Side-chain substitutions in a minibinder against a DUF3237 family protein

The binder covers a surface of an actinomycete DUF3237 family protein where several strands meet a short helical region and its neighbouring loops. This surface offers exposed backbone, a tryptophan, a pair of valines and scattered glutamates and lysines. The binder, 88 residues long, meets it mainly with two helices, a strand and loops.

Target sequence: MAAVSPDRPIELEFLFEFLMELASASKPAHDLGPTPSGYRAVGSITGGWVKGPRINARVIEGIDYAIRRPDNALVPDIRVVIETDDGAKILMSYKGVIEPWDEILKARKGEPYDESKINWKVMITFETSAEKYDWLNRTQAVGRGAVVEGGFHYRAYELV

Starting binder sequence: MTEEEKQAAIERINEQLEEVRAKMRAVLRRLNAEGALVVVIPRSGGTLQIQPFDPDNPKLNPGLMRELERLVAEHNVLQRELMAVKAL

This is the structural model for those sequences.
């Protein structure tokens, strides 16, 4: 058998889909405005779901420490707790790049926009003490996102 | 149409759109609570599309789905009206 090496290609295996429900009347976003890091808005994640072949969970609560950059990109920075159907708690953390942000804003408003211009990818990690889901502590995942009513919807793949 | 009338129409239509979207979110939450995962996707033409995760899921409540379809149709009409007013 060949030893593992950097020559072995990384492959993608489907992990799960998920939805992050953003900012609601009960937990509105906090707009900090232009800072030296970019335009900061801090938003609540108030619900959602995770569904896949090895895990099904509800999104409990989290925060997006988002930055809008001057180059028309949004950089999400998310920490969220999900709870599995069998009661395990998992911290899901992700960052990414979403651009061009002005085009995404049109989509969020239901205005005409060009889907083919959208670049929206995230990198995802996990943390849990639950024995059944311990494999998530060693999972490196990527996802592609899109706007839906009430939030952001993703399809995620683990790097294998 | 005067500029004042144009702006009043824009504000009125945006208010109606916000009401429709809030109703859509409420229906989506009820579908999810019944075990039927559904998303509503904005498309490039400014219209909304309903996409159930599993279109054959027997938990897709037909009454809720009909209401969601009605709300999406209402949104799409209002969005076209908004674009038309903005173009004046």
């Amino acid at each position: 058998m060949a030893a593992v090496s950097p020559d072995r290609p990384i492959e993608l295996e489907f992990l799960f889909e998920f939805l992050m429900e953003l900012a609601s009347a009960s937990k509105p976003a906090h707009d900090l405005g232009p800072t030296p890091s970019g335009y900061r808005a801090v938003g609540s994640i108030t619900g959602g779901w995770v569904k896949g072949p090895r895990i099904n969970a509800r999104v409990i609560e989290g925060i997006d420490y988002a930055i809008r950059r001057p180059d028309n990109a949004l950089v999400p920075d998310i920490r969220v707790v999900i709870e599995t159907d069998d009661g395990a708690k998992i911290l899901m953390s992700y960052k990414g790049v979403i651009e061009p942000w002005d085009e995404i804003l049109k989509a969020r408003k239901g205005e005409p926009y060009d889907e083919s211009k959208i670049n929206w990818k995230v990198m995802i990690t996990f943390e849990t003490s639950a024995e059944k889901y311990d494999w998530l502590n060693r999972t490196q995942a990527v996802g592609r996102g899109a706007v839906v009513e009430g939030g952001f919807h993703y399809r995620a793949y683990e790097l294998v | 149409m005067t500029e004042e009338e144009k702006q009043a129409a824009i504000e009125r239509i945006n208010e109606q759109l916000e009401e429709v979207r809030a109703k859509m979110r409420a229906v989506l939450r009820r579908l999810n609570a019944e075990g039927a995962l559904v998303v509503v996707i904005p498309r490039s033409g400014g219209t909304l599309q309903i996409q159930p995760f599993d279109p054959d899921n027997p938990k897709l409540n037909p009454g809720l789905m009909r209401e969601l379809e009605r709300l999406v149709a209402e949104h799409n009409v209002l969005q076209r009206e908004l674009m038309a007013v903005k173009a004046l």

Each step edits the template, meaning the best design so far, and is compared with it. All structures, and every gain, loss or lack of change described here, come from computation rather than measurement.

Step 1. M24K/S44N comes out behind in the prediction and is not kept. In the binder's first helix, K24 forms a salt bridge with target E149, while binder R21 loses its own bridge to that residue. Loop residue N44 keeps the backbone hydrogen bond to target Y113 and adds a bond to the backbone of target E115. Either edit could be responsible.

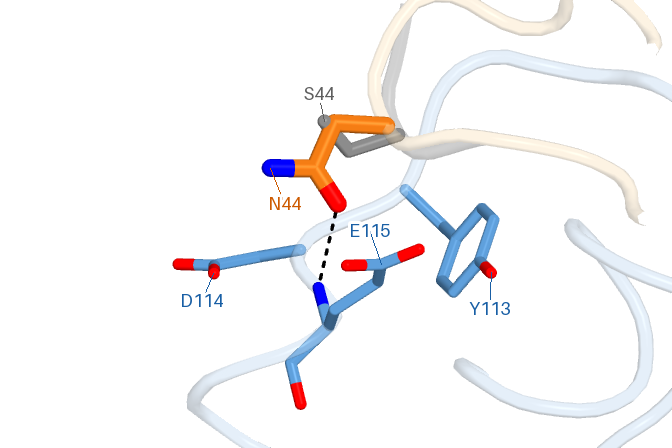
S44N beside target Y113, D114 and E115, with the old side chain in gray, the new one in orange and target residues in blue. Each close-up shows one of several predicted models, with close polar atoms joined by dashes; the text counts only contacts that most of the models share.

Step 2. With R25Q/K86I, predicted affinity falls sharply, and the template stands. The edits remove two salt bridges, from binder R25 to target E149 and from K86, in the binder's second helix, to target E111. The variant cannot be placed reliably on the target, so blaming the lost charge pairs is an inference.

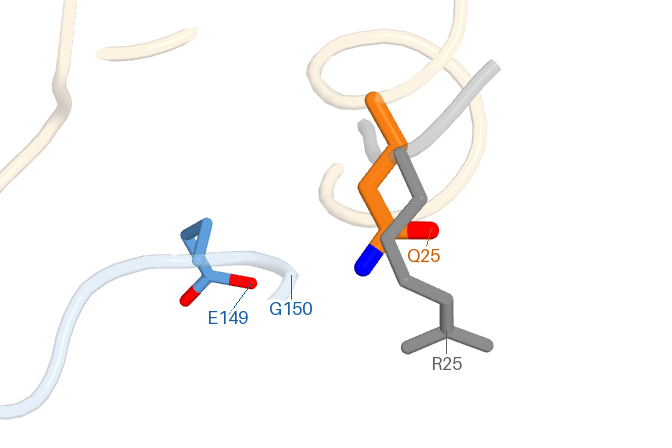
R25Q with target E149 and G150.

Step 3. H75Y leaves predicted affinity about level and is not adopted. Either ring at this second-helix position only grazes target K109 and G110. Binder R21 gains a hydrogen bond to the backbone of target R108, without evident benefit.

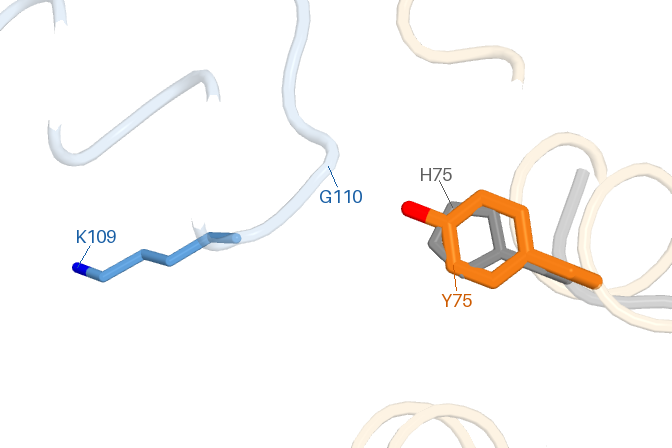
H75Y near target K109 and G110.

Step 4. N32R/V39L comes out ahead in the prediction and becomes the template. In the first helix, N32 rests against target W49, whereas R32 forms a salt bridge with target E21. On the first strand, L39 keeps valine's contact with target V148 and also reaches target H153, although binder P42 loses contact with V148. The new charge pair, the longer hydrophobic side chain or both may account for the gain.

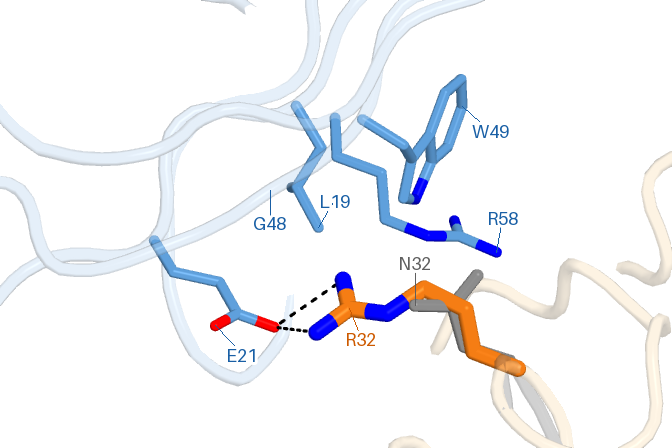
N32R among target L19, E21, G48, W49 and R58.

Step 5. S44K sends predicted affinity steeply down and is discarded. In the template, this serine makes a backbone hydrogen bond with target Y113 and also bonds to target E115. Lysine might seem a natural partner for that glutamate, but no dependable model of the complex emerges. The loop may need a small polar residue here.

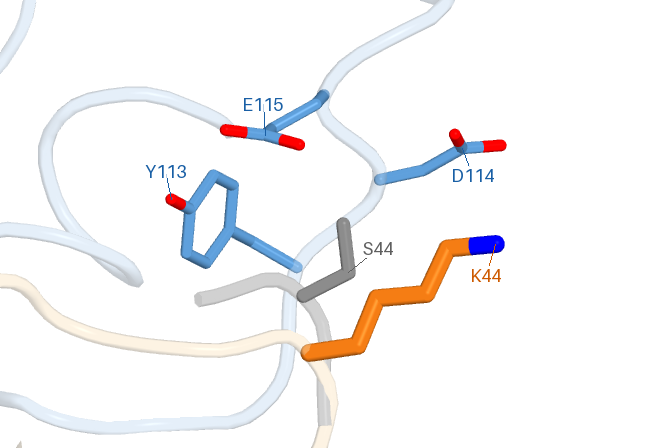
S44K alongside target Y113, D114 and E115.

Step 6. R25Q alone makes little difference to the prediction, and R25 stays. Glutamine still lies against target E149 and G150, with a hydrogen bond to E149 replacing the salt bridge. The charge thus seems dispensable, which points to K86I or the combination as the cause in step 2, though the template has since changed.

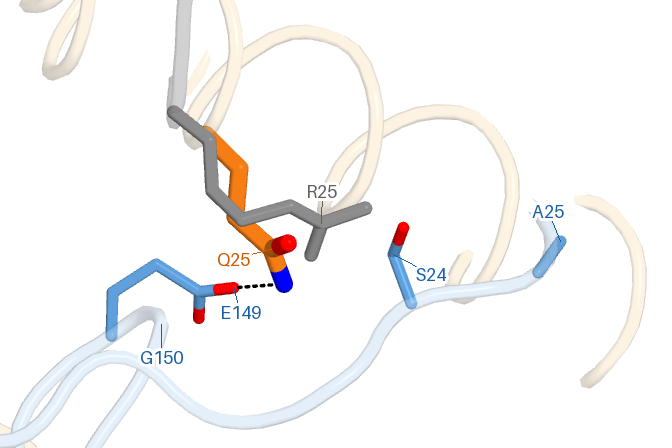
R25Q with target S24, A25, E149 and G150.

Step 7. Predicted affinity falls with P42A, so proline remains in the first strand. Alanine preserves the contacts with target A107 and V147 and the hydrogen bond to target Y113, and even adds a backbone bond to V147. The contacts do not explain the loss; proline's ring may help by restraining the backbone.

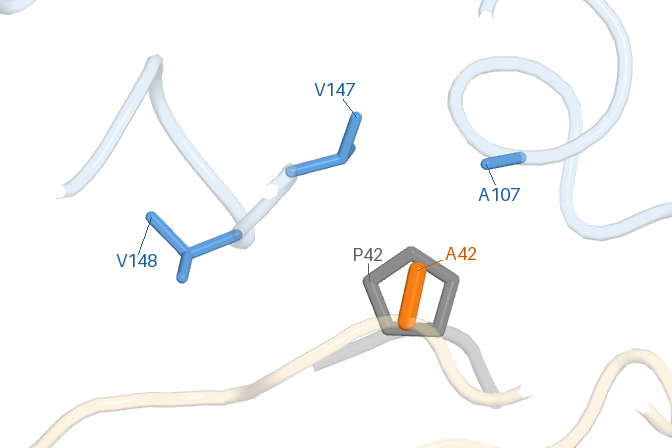
P42A next to target A107, V147 and V148.

Step 8. G45D raises predicted affinity and is carried forward. Glycine and aspartate alike only brush target P112 from this binder loop, so no direct contact accounts for the rise. Replacing glycine may make the loop less flexible.

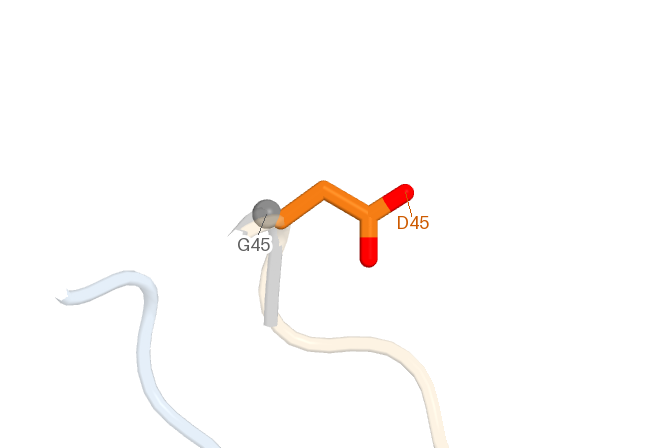
G45D, with no target residue close enough to be drawn.

Step 9. Q79G ties with the template in the prediction and is set aside. From the second helix, Q79 hydrogen-bonds to the backbone of target K109 and G110 and lies against G110 and E111. Glycine keeps none of these contacts, which suggests that they contribute little, perhaps because water serves such backbone groups about as well.

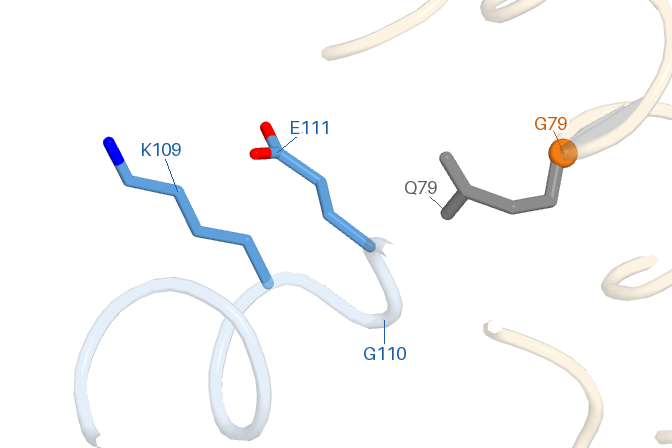
Q79G facing target K109, G110 and E111.

Step 10. With R32Y, predicted affinity holds roughly steady, and arginine is retained. Tyrosine gives up the salt bridge to target E21 and instead lies against target W49. Aromatic packing and charge pairing appear to be of similar value at this position.

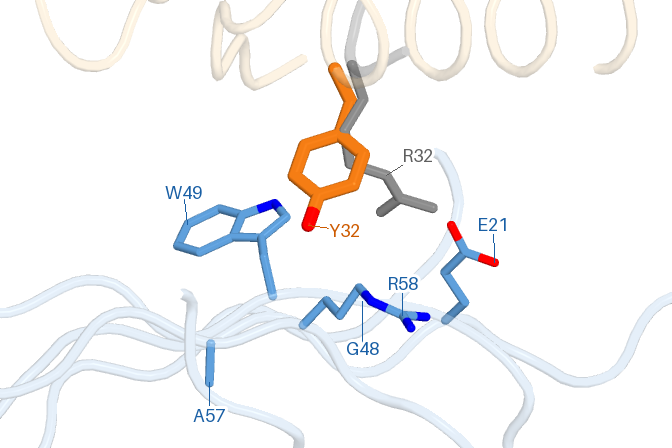
R32Y among target E21, G48, W49, A57 and R58.

Step 11. I10M/I41F comes out behind in the prediction and is dropped. Position 10, in the first helix, has no persistent target contact with either side chain. On the first strand, I41 skims target V148, and F41 skims both V147 and V148. Binder Q79 loses contacts with target K109 and E111, but step 9 suggests these matter little. Either edit may instead disturb the binder's own packing.

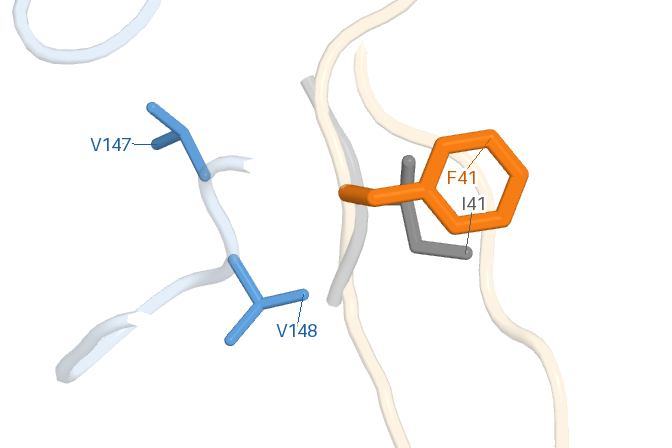
I41F beside target V147 and V148.

Step 12. Predicted affinity rises with L48M, which enters the template. Leucine at this second-strand position has no lasting contact with the target, while methionine just reaches target G110 and E149. Binder Q79 loses its bond to the backbone of target K109. Such marginal changes explain little, though the flexible methionine may fit better at the edge of the interface.

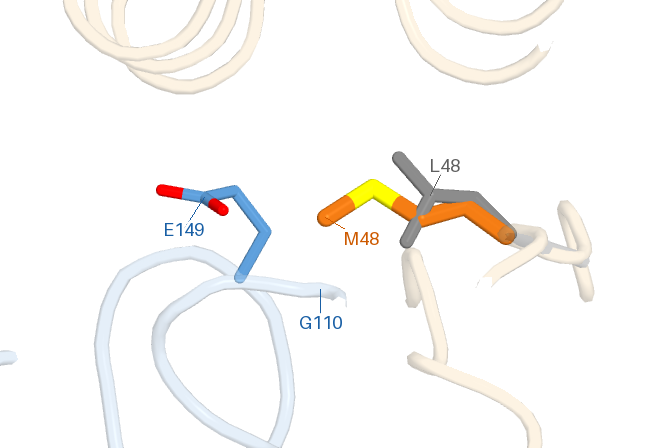
L48M with target G110 and E149.

Step 13. F53V comes out ahead in the prediction and is kept. In the template, this loop phenylalanine rests on target K51 alone, whereas valine meets both K51 and W49. The compact, branched side chain probably settles more easily against the tryptophan ring and the nonpolar stem of the lysine.

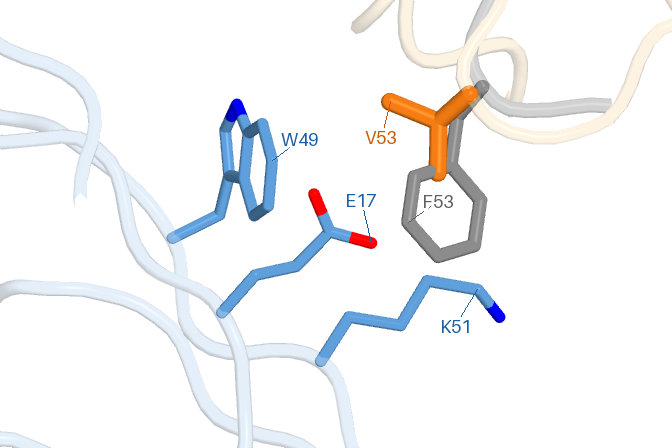
F53V near target E17, W49 and K51.

Step 14. M83E has no clear effect on predicted affinity, and methionine stays. Both side chains lean on target P112 from the second helix, so this contact appears to tolerate a charge. Binder Q79 loses its hydrogen bond to the backbone of target G110, again at no apparent cost.

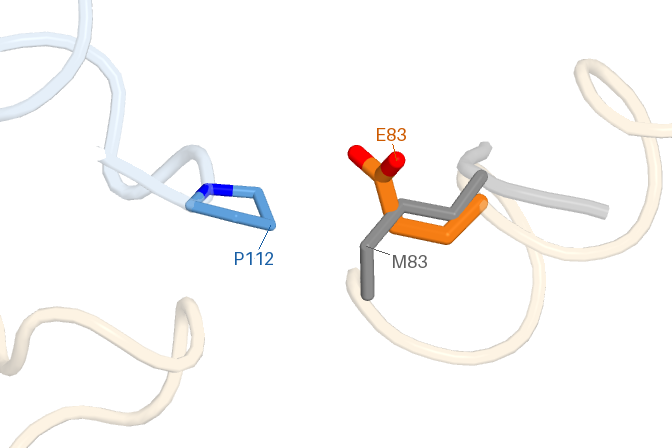
M83E beside target P112.

Step 15. M24K alone is about neutral in the prediction and is not taken up. Lysine keeps methionine's contact with target E149 and adds a salt bridge. Binder L28 also comes against E149, while binder R21 loses contact with target K109. With two binder arginines nearby, that glutamate may have little use for another positive charge. The result makes S44N the likelier liability in step 1, although the templates differ.

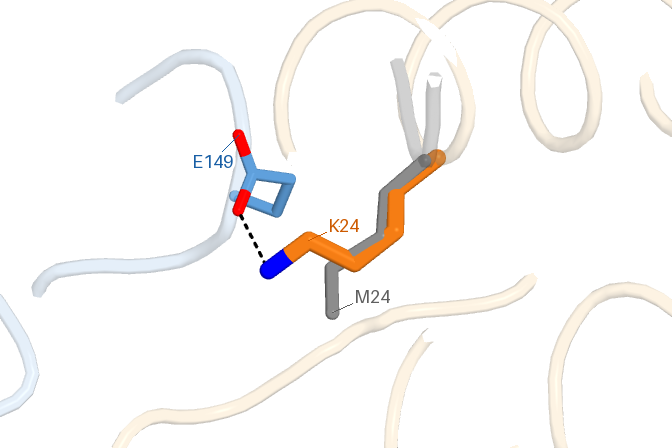
M24K next to target E149.

Step 16. L37F leaves predicted affinity essentially unchanged, so the first strand keeps its leucine. Both residues cover target W49 and K51. Nearby, binder L39 gains contact with W49 and binder V53 shifts from K51 to target E17, while binder R21 bonds to the backbone of target R108. The larger ring seems to redistribute contacts without net benefit.

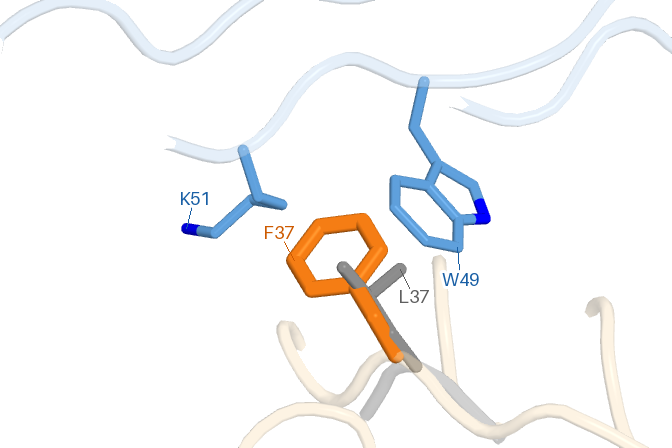
L37F with target W49 and K51.

Step 17. L17K/H75Y lifts predicted affinity and becomes the template. In the first helix, L17 has no stable target contact, whereas K17 donates a hydrogen bond to the backbone of target G110. Binder Y75, like histidine, only grazes G110. Binder R21 trades contact with target K109 for a bond to the backbone of R108, and binder M24 and R25 lose their packing against target E149 and G150, respectively. Since H75Y alone is neutral in step 3, L17K is the likelier contributor, though a joint effect remains possible.

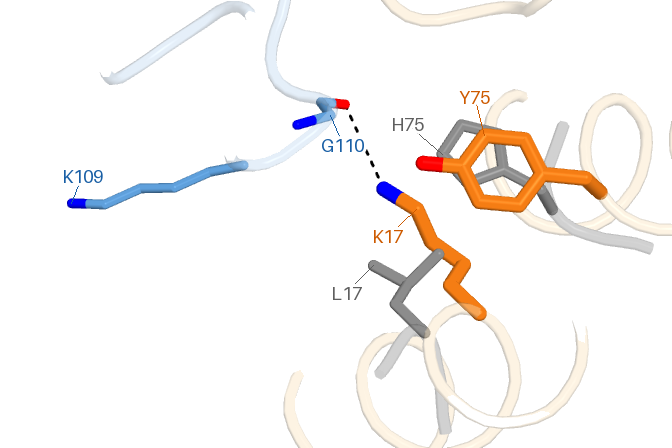
L17K/H75Y near target K109 and G110.

The best design overall is that of step 17, carrying L17K/N32R/V39L/G45D/L48M/F53V/H75Y. It comes out far ahead of the starting design in the prediction, and its interface is modelled with confidence.

Final binder sequence: MTEEEKQAAIERINEQKEEVRAKMRAVLRRLRAEGALVLVIPRSDGTMQIQPVDPDNPKLNPGLMRELERLVAEYNVLQRELMAVKAL

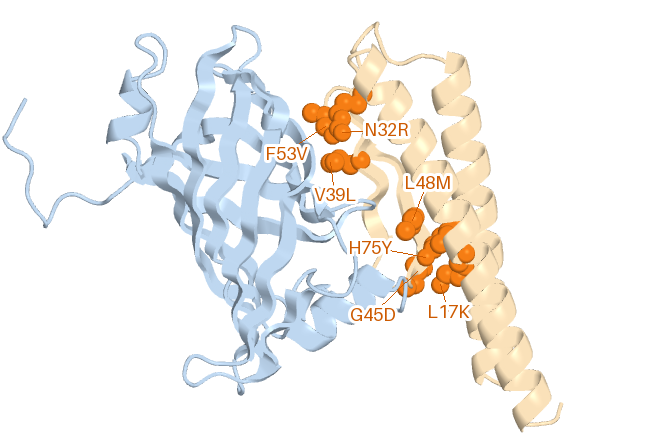
The final complex, with the target in pale blue, the binder in pale orange and side chains that differ from the start as orange spheres.

Against this target, the predictions favor a binder anchored by its backbone, with hydrogen bonds from V40 to target E149 and from P42 and S44 to target Y113. In this part of the binder they prefer proline at 42, serine at 44 and aspartate over glycine at 45. Medium-sized hydrophobic side chains suit the target's strands: binder L39 against V148 and H153, and binder L37 and V53 against W49 and K51. Methionine is preferred to leucine at binder position 48, despite little direct contact.

From the first helix, the favored design extends long, basic side chains: K17 and R21 to the target backbone at G110 and R108, R21 and R25 to target E149, and R32 to target E21. Glutamine at binder position 25 or tyrosine at 32 does about as well, and positions 24, 79 and 83 tolerate the single edits tried. The predictions argue against lysine at binder position 44, alanine at 42 and phenylalanine at 53. They also disfavor M24K/S44N, I10M/I41F and, strongly, the joint loss of positive charge in R25Q/K86I.